Q: What is the target, and where does the binder sit?

A: It is a Rieske (2Fe-2S) protein from Bacillales, possibly just one domain. An 80-residue minibinder lays two helices across a patch of its strands and loops. All structures and binding effects described here come from prediction rather than measurement.

Q: The target sequence is: MIMSNNGKHRVAVCSSAELAEGQRQLFDIDGVEIGLIRVEGKCHAFRNSCPHQGVPMIYGSVVGTMVPSRPQEYVYGHHNEIIRCPLHGWEFNLKTGKALFSPGVSLKIYQAEEEAGEIVLYVDREPLQVTRKQFFCAL

The starting binder is: MALSPSQLRRIFRYYLREARRHLRNPAILSDPRLFRELRNDYAFLRFFYKEMRKRGLLSPSSSRSYREVMSKIESVFAAQ

Predicted starting complex, target first:
């Protein structure tokens, strides 16, 4: 049974060219703001609200972390996958949305894919209105 | 989306700290991920500085910190 296809709806939100490495875009899909960023070639989409106090996560910093990779070795950021809330410092894994220090807390993550030169999000309900929101991105 | 004056100040100070941390890292010229993080710091610092200036939220101290940090970032950009 393919549950993701039954529970998800595909929506193209912008062209791949509109999201260069390190750039961010912001969308409103039926009243829900979704942030979209490109990090090391991969697109990541997240609800634009920190689960703790709702600060816009689109302003979060993308950081790496020191992780064990081999016995007695630690390497910096072989997963450049952490977004940190700039207000309270909460850190979330961009792939899973899970908070690093609070296992019961998650940032909502949406599947984002590149398909035929477009960036496509998979959302929970059929999207009726999609609006690109103003967001400063100097990159 | 509107950020309160308190939120603007705190996010601005956050990015000052992040930029300084990246600038102190000896790998800043050789690690493309660190360089990208510094470019992001630069863009956000410029954005938030302008917003704070528009709202009259800057102090002489925060303005000096901004100019000092941005100058150092620009030196790193020029070294590439």
């Amino acid at each position: 049974m393919i549950m993701s296809n039954n529970g998800k709806h595909r929506v193209a939100v912008c062209s791949s060219a509109e999201l260069a490495e390190g750039q961010r875009q912001l969308f409103d899909i039926d009243g829900v703001e979704i942030g979209l960023i490109r990090v090391e070639g991969k697109c990541h989409a997240f609800r634009n609200s920190c689960p703790h106090q709702g600060v816009p996560m689109i302003y979060g910093s993308v950081v790496g972390t020191m992780v064990p990779s081999r016995p007695q070795e630690y390497v910096y950021g072989h997963h450049n996958e952490i977004i940190r809330c700039p207000l309270h410092g909460w850190e979330f894994n961009l792939k899973t949305g899970k908070a690093l220090f609070s296992p019961g807390v998650s940032l909502k993550i949406y599947q984002a894919e590149e398909e035929a030169g477009e960036i496509v999000l998979y959302v929970d309900r059929e999207p009726l209105q999609v609006t690109r929101k103003q967001f400063f991105c100097a990159l | 989306m509107a950020l309160s004056p308190s939120q603007l100040r705190r996010i601005f100070r956050y990015y000052l700290r992040e930029a300084r941390r990246h600038l102190r890292n000896p790998a800043i010229l050789s690690d493309p991920r660190l360089f990208r993080e510094l470019r992001n710091d630069y863009a956000f610092l410029r954005f938030f500085y302008k917003e704070m200036r528009k709202r009259g939220l800057l102090s002489p101290s925060s303005s000096r910190s901004y100019r000092e940090v941005m100058s150092k970032i620009e030196s790193v950009f020029a070294a590439q």

The first trial changes binder A to G at position 2, Y to F at position 14 and P to R at position 32. What happens?

A: Only Y14 has steady contacts beforehand, lying against target S61, R84 and P86 and hydrogen bonding to S61 and R84. Together, the substitutions are predicted to stabilize the complex, and all carry forward. F14 keeps the packing without those hydrogen bonds, binder E18 now bonds to target S61, and R32 forms a salt bridge with target E40. No single substitution can take the credit.

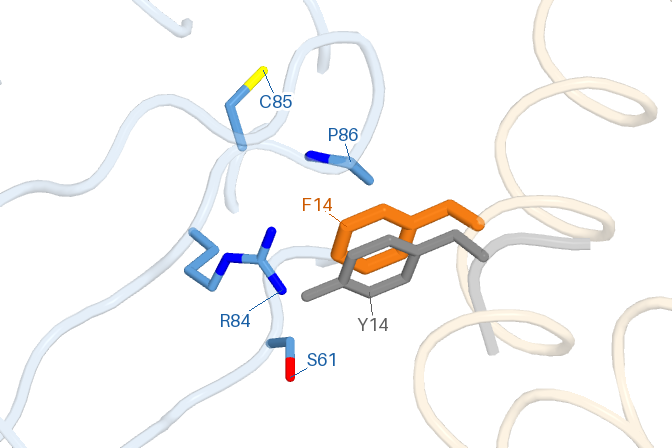
Y to F at position 14, with the old side chain gray, the new one orange, and target S61, R84, C85 and P86 blue. Throughout, dashed lines are the polar contacts of just the one model drawn; the description keeps to bonds found in a majority of the models.

Q: Building on the best design so far, what about F to M at position 44?

A: F44 rests on target R24, Y59 and F136. Predicted affinity is about the same, so F44 stays. Methionine touches only Y59, which suggests that covering this ring is the main job here.

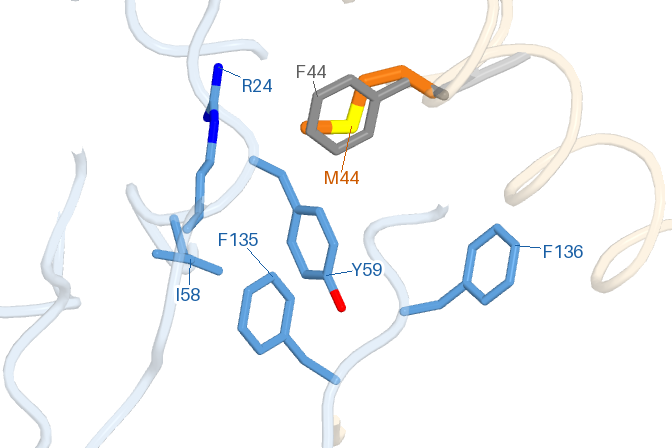
F to M at position 44, near target R24, Y59 and F136.

Q: And Y to R at position 15, R to L at position 21 and E to W at position 37?

A: Y15 hydrogen bonds to the target backbone from Y59 to S61, R21 sits near the like-charged target R84, and E37 touches target V63. The set is predicted to be harmful and is dropped. W37 spreads onto target G64, Y76 and H79, while L21 has no steady partner. R15 brings positive charge near target R24, and that repulsion may outweigh the added packing.

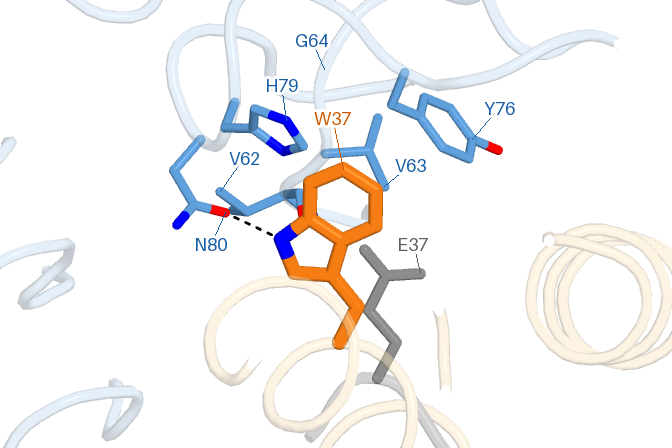
E to W at position 37, beside target V63, G64, Y76 and H79.

Q: What does E to Q at position 37 do alone?

A: E37 leans on target V63. The substitution is predicted to be harmless but brings no gain, so it is not kept. Glutamine only grazes target V62 to G64, suggesting that the original contact contributes little.

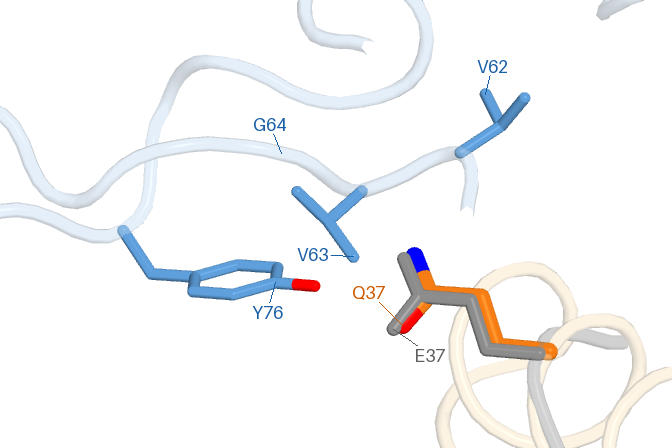
E to Q at position 37, with target V62, V63 and G64.

Q: How does Y to N at position 15 fare?

A: Y15 covers target S61 and bonds to the backbone there. Predicted affinity is far lower, and the binder cannot be placed with confidence. Asparagine is probably too small to replace the ring's reach and packing.

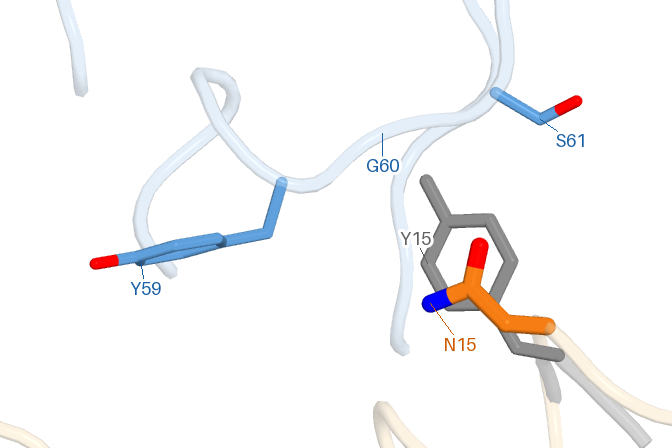
Y to N at position 15, beside target Y59, G60 and S61.

Q: What about F to M at position 14?

A: F14 lies across target S61, R84 and P86. This substitution is predicted to destabilize the complex. Methionine retains only P86, so a flat ring seems to fill this spot better than a flexible chain.

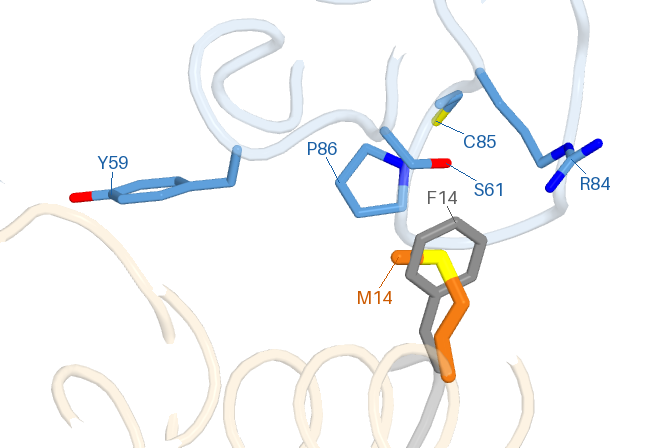
F to M at position 14, with target S61, R84 and P86.

Q: And A to K at position 43?

A: A43 sits against target A138. Lysine is predicted to be harmful. It touches target L139 instead, and binder R32 loses its salt bridge to target E40. A long, charged side chain may fit poorly beside these nonpolar residues.

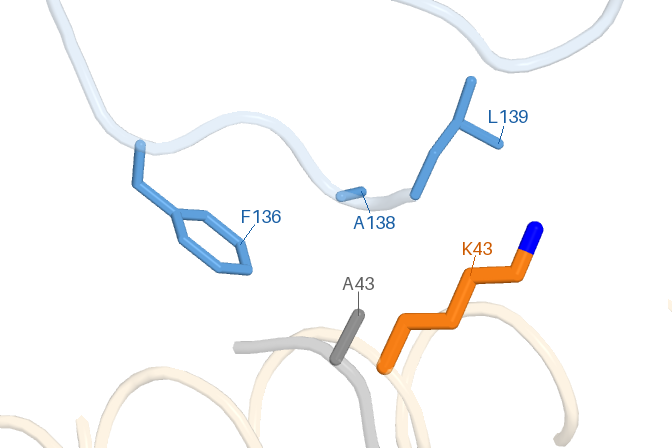
A to K at position 43, near target A138 and L139.

Q: What follows from R to Q at position 33, E to L at position 37 and F to Y at position 44?

A: R33 forms salt bridges with target E40 and E81, E37 touches target V63, and F44 meets target R24, Y59 and F136. Predicted affinity is much lower. Q33 moves to target H79, L37 touches target V63 and Y76, and Y44 contacts target Y59 and A138. Lost charge pairing or a hydroxyl in a nonpolar patch could be responsible, but the trial cannot separate them.

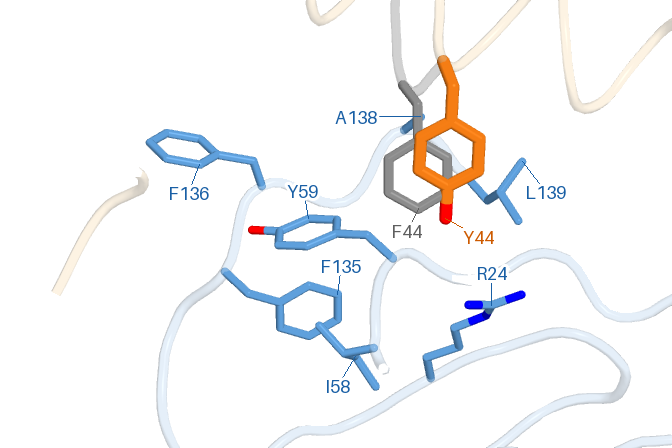
F to Y at position 44, among target R24, Y59, F136 and A138.

Q: What does R to E at position 10 do?

A: R10 lies along target L87 and hydrogen bonds to target H88. Reversing its charge is predicted to destabilize the complex. Glutamate keeps the L87 contact but loses the bond, probably because it is shorter and cannot donate hydrogen bonds as arginine does.

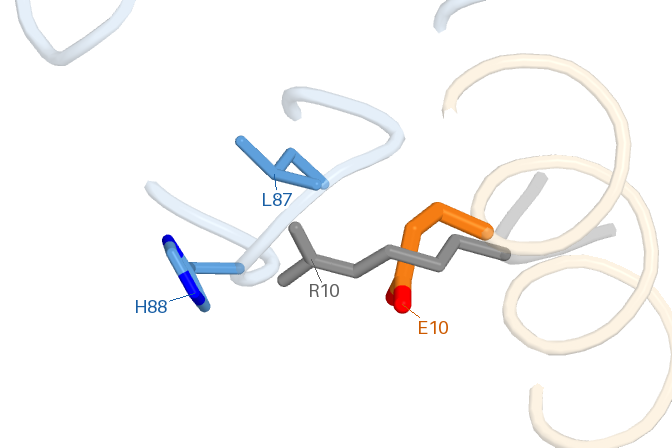
R to E at position 10, beside target L87 and H88.

Q: How about L to E at position 3, R to E at position 21 and R to Q at position 33?

A: L3 covers target P56 and Y59, R21 is near target R84, and R33 pairs with target E40 and E81. The combination is predicted to be harmful. Binder E21 gains a salt bridge to R84, E3 bonds to Y59, and Q33 bonds to target N80. However, L3's contact with P56 and the salt bridges to E40 disappear, which may cost more than the new bonds return.

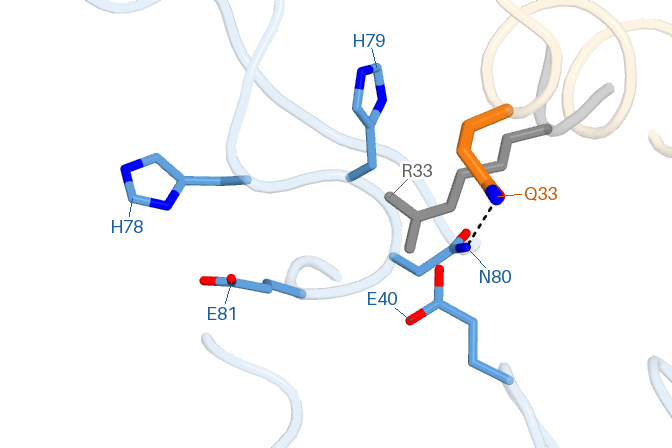
R to Q at position 33, with target E40, H79, N80 and E81.

Q: And Y to W at position 15?

A: In the best design so far, still the one from the first trial, Y15 touches target S61 and bonds to the backbone from Y59 to S61. Predicted affinity is higher with tryptophan, which is kept. Of those backbone bonds it retains only the one to Y59, but it covers G60 as well as S61. Glycine leaves the backbone exposed, plausibly offering a flat seat for the broader ring.

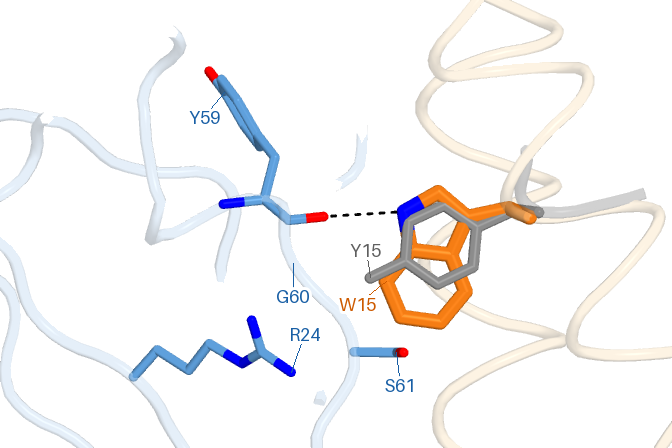
Y to W at position 15, beside target Y59, G60 and S61.

Q: What happens with N to Q at position 40?

A: Binder N40 merely brushes target G22, R24 and L139. The substitution is predicted to be helpful and joins the best design so far. Q40 hydrogen bonds to target R24 and the backbone of V62, and nestles against S61 and V62. The extra methylene apparently brings the same amide group within reach of partners.

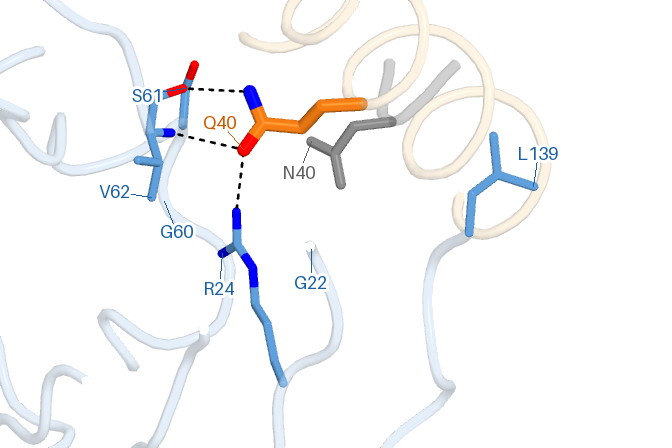
N to Q at position 40, near target R24, S61 and V62.

Q: What of F to L at position 14, E to L at position 18 and F to I at position 47?

A: F14 now contacts target S61 and R84 to P86, E18 bonds to S61 and pairs with R84, and F47 rests on target F136. The set is predicted to destabilize the complex greatly. L14 touches target P86 and L87, L18 makes only glancing contact, and I47 meets target F136 and L139. Losing both the ring and the acid around R84 is a likely cause.

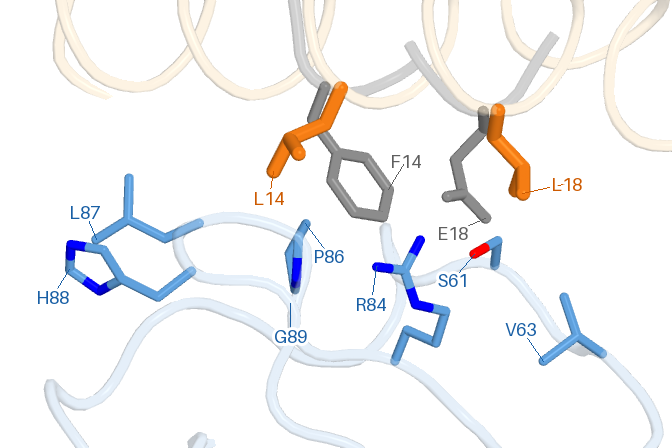
F to L at position 14 and E to L at position 18, with target S61, R84, P86 and L87.

Q: And F to A at position 14, R to I at position 39 and A to F at position 43?

A: F14 covers the patch around target P86, R39 hardly reaches target L139, and A43 adjoins target A138. Predicted affinity is far lower. No reliable placement emerges, so contacts cannot explain it, though a gap at position 14 and crowding at 43 are plausible.

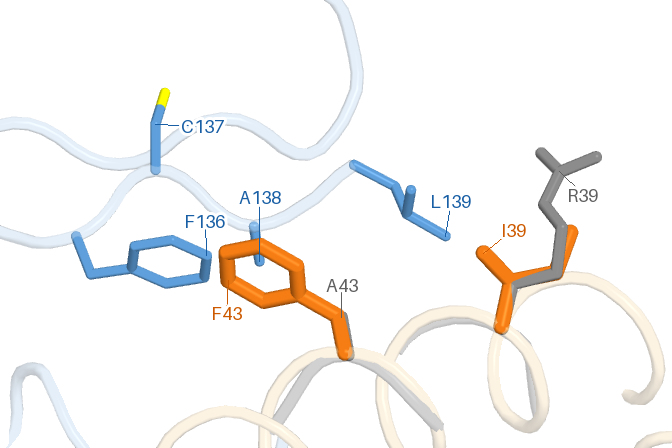
A to F at position 43 and R to I at position 39, overlaid on the earlier pose near target F136 to L139.

Q: With binder W15 and Q40 in place, what does F to M at position 44 do?

A: Here F44 touches target R24, Y59, F135 and A138. Predicted affinity is again essentially unchanged, and F44 remains. Methionine contacts target Y59 and F136, supporting the idea that nonpolar bulk suffices without a ring.

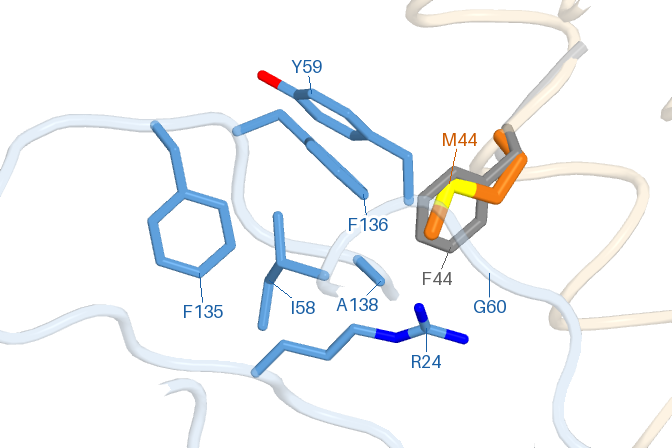
F to M at position 44, among target R24, Y59, F135 and F136.

Q: What about F to Q at position 48?

A: F48 sits against target Y59. Glutamine is predicted to be very harmful. It scarcely reaches Y59, so burying that ring under a hydrophobic side chain probably matters more than F48's modest footprint suggests.

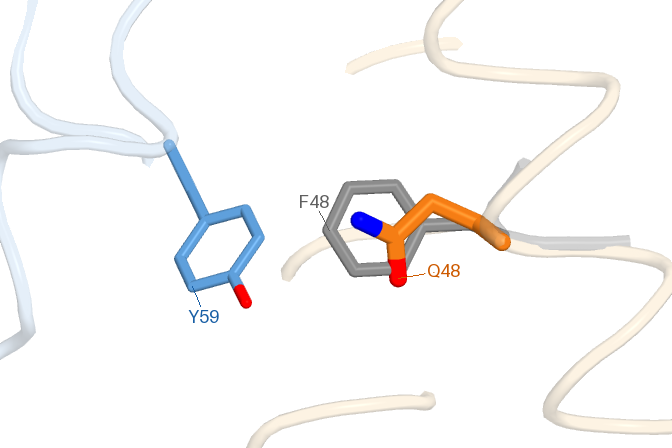
F to Q at position 48, beside target Y59.

Q: How do F to Y at position 14, E to Q at position 37 and Q to N at position 40 fare?

A: F14 contacts target S61 and R84 to P86, E37 touches target V63 and bonds to the G64 backbone, and Q40 links target R24 and V62. Predicted affinity is much lower. Y14 bonds to S61 but loses target C85, while Q37 and N40 only skim the surface. Undoing the Q40 bonds probably contributes, given that position's earlier result alone.

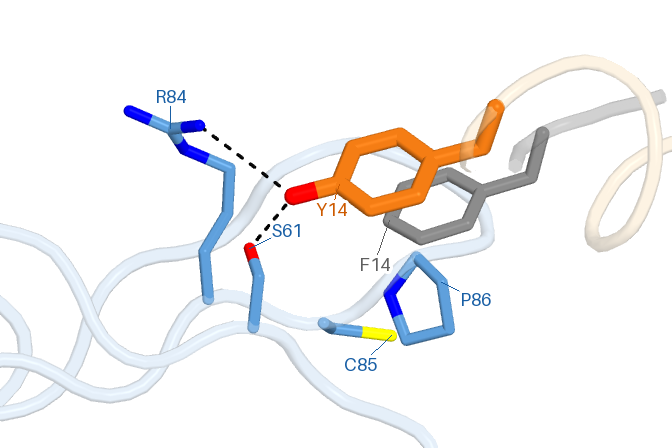
F to Y at position 14, with target S61, R84, C85 and P86.

Q: What about F to D at position 14, R to Q at position 39 and F to H at position 47?

A: F14 lies against target R84 and its neighbours, R39 grazes target L139, and F47 meets target F136. These substitutions are predicted to destabilize the complex severely, leaving the binder's position uncertain. Making both hydrophobic contacts polar may be why.

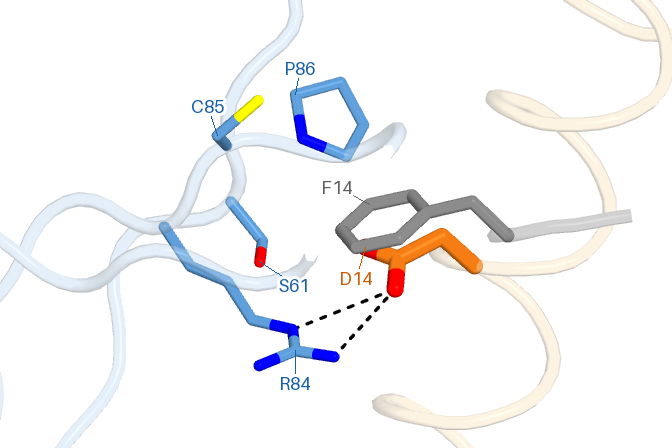
F to D at position 14, near target S61, R84, C85 and P86.

Q: And F to S at position 14, R to D at position 33 and F to E at position 44?

A: F14 occupies its patch by target P86, R33 now touches target H79, and F44 covers target Y59 and nearby residues. The combination is predicted to be very harmful, with no dependable arrangement to inspect. It plausibly strips packing from both helices while adding an acid near target E40.

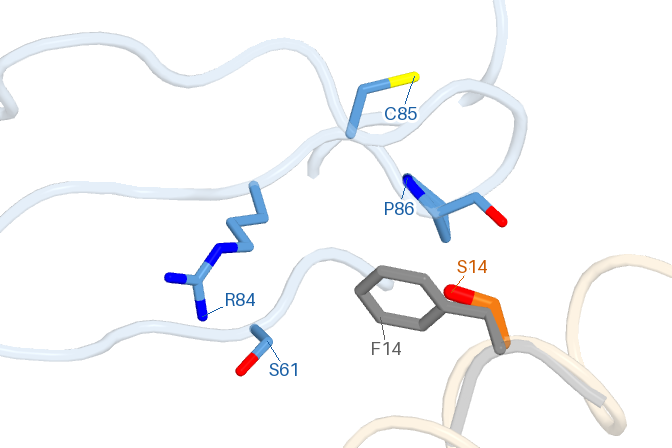
F to S at position 14, overlaid on the earlier pose beside target S61, R84, C85 and P86.

Q: Which design is best overall?

A: It combines A to G at position 2, Y to F at position 14, Y to W at position 15, P to R at position 32 and N to Q at position 40. Its predicted affinity is far higher than the starting binder's, and its interface is modelled with confidence.

Its sequence is: MGLSPSQLRRIFRFWLREARRHLRNPAILSDRRLFRELRQDYAFLRFFYKEMRKRGLLSPSSSRSYREVMSKIESVFAAQ

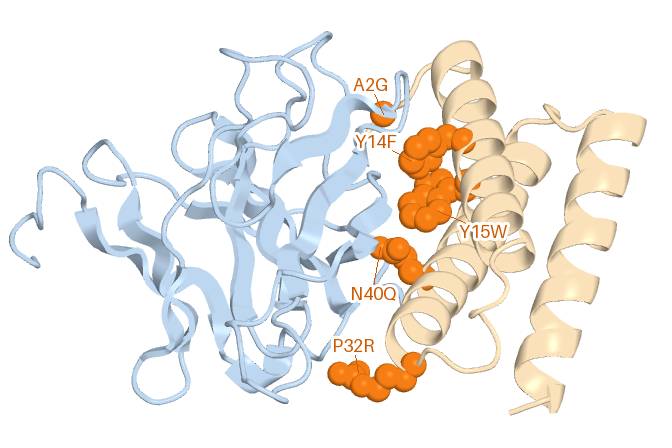
The whole final complex, with the target pale blue, the binder pale orange and side chains that differ from the start as orange spheres.

Q: What does this target want from a binder?

A: On the first helix, the predictions favor phenylalanine at 14 against target R84 to P86, tryptophan at 15 over target G60 and S61, and arginine at 10 reaching target H88. On the second, they favor glutamine at 40 bonding to target R24 and V62, alanine at 43, and hydrophobic cover for target Y59, from phenylalanine at 48 and phenylalanine or methionine at 44. Binder E18 beside target R84 and arginines near target E40 also look useful, although that evidence comes from combined substitutions.

The predictions argue against losing the ring at 14 or 15, an acid at 10, lysine at 43 and a polar residue such as glutamine at 48. They also caution against trading established contacts for new ones, since an added salt bridge or wider packing can still accompany lower predicted affinity.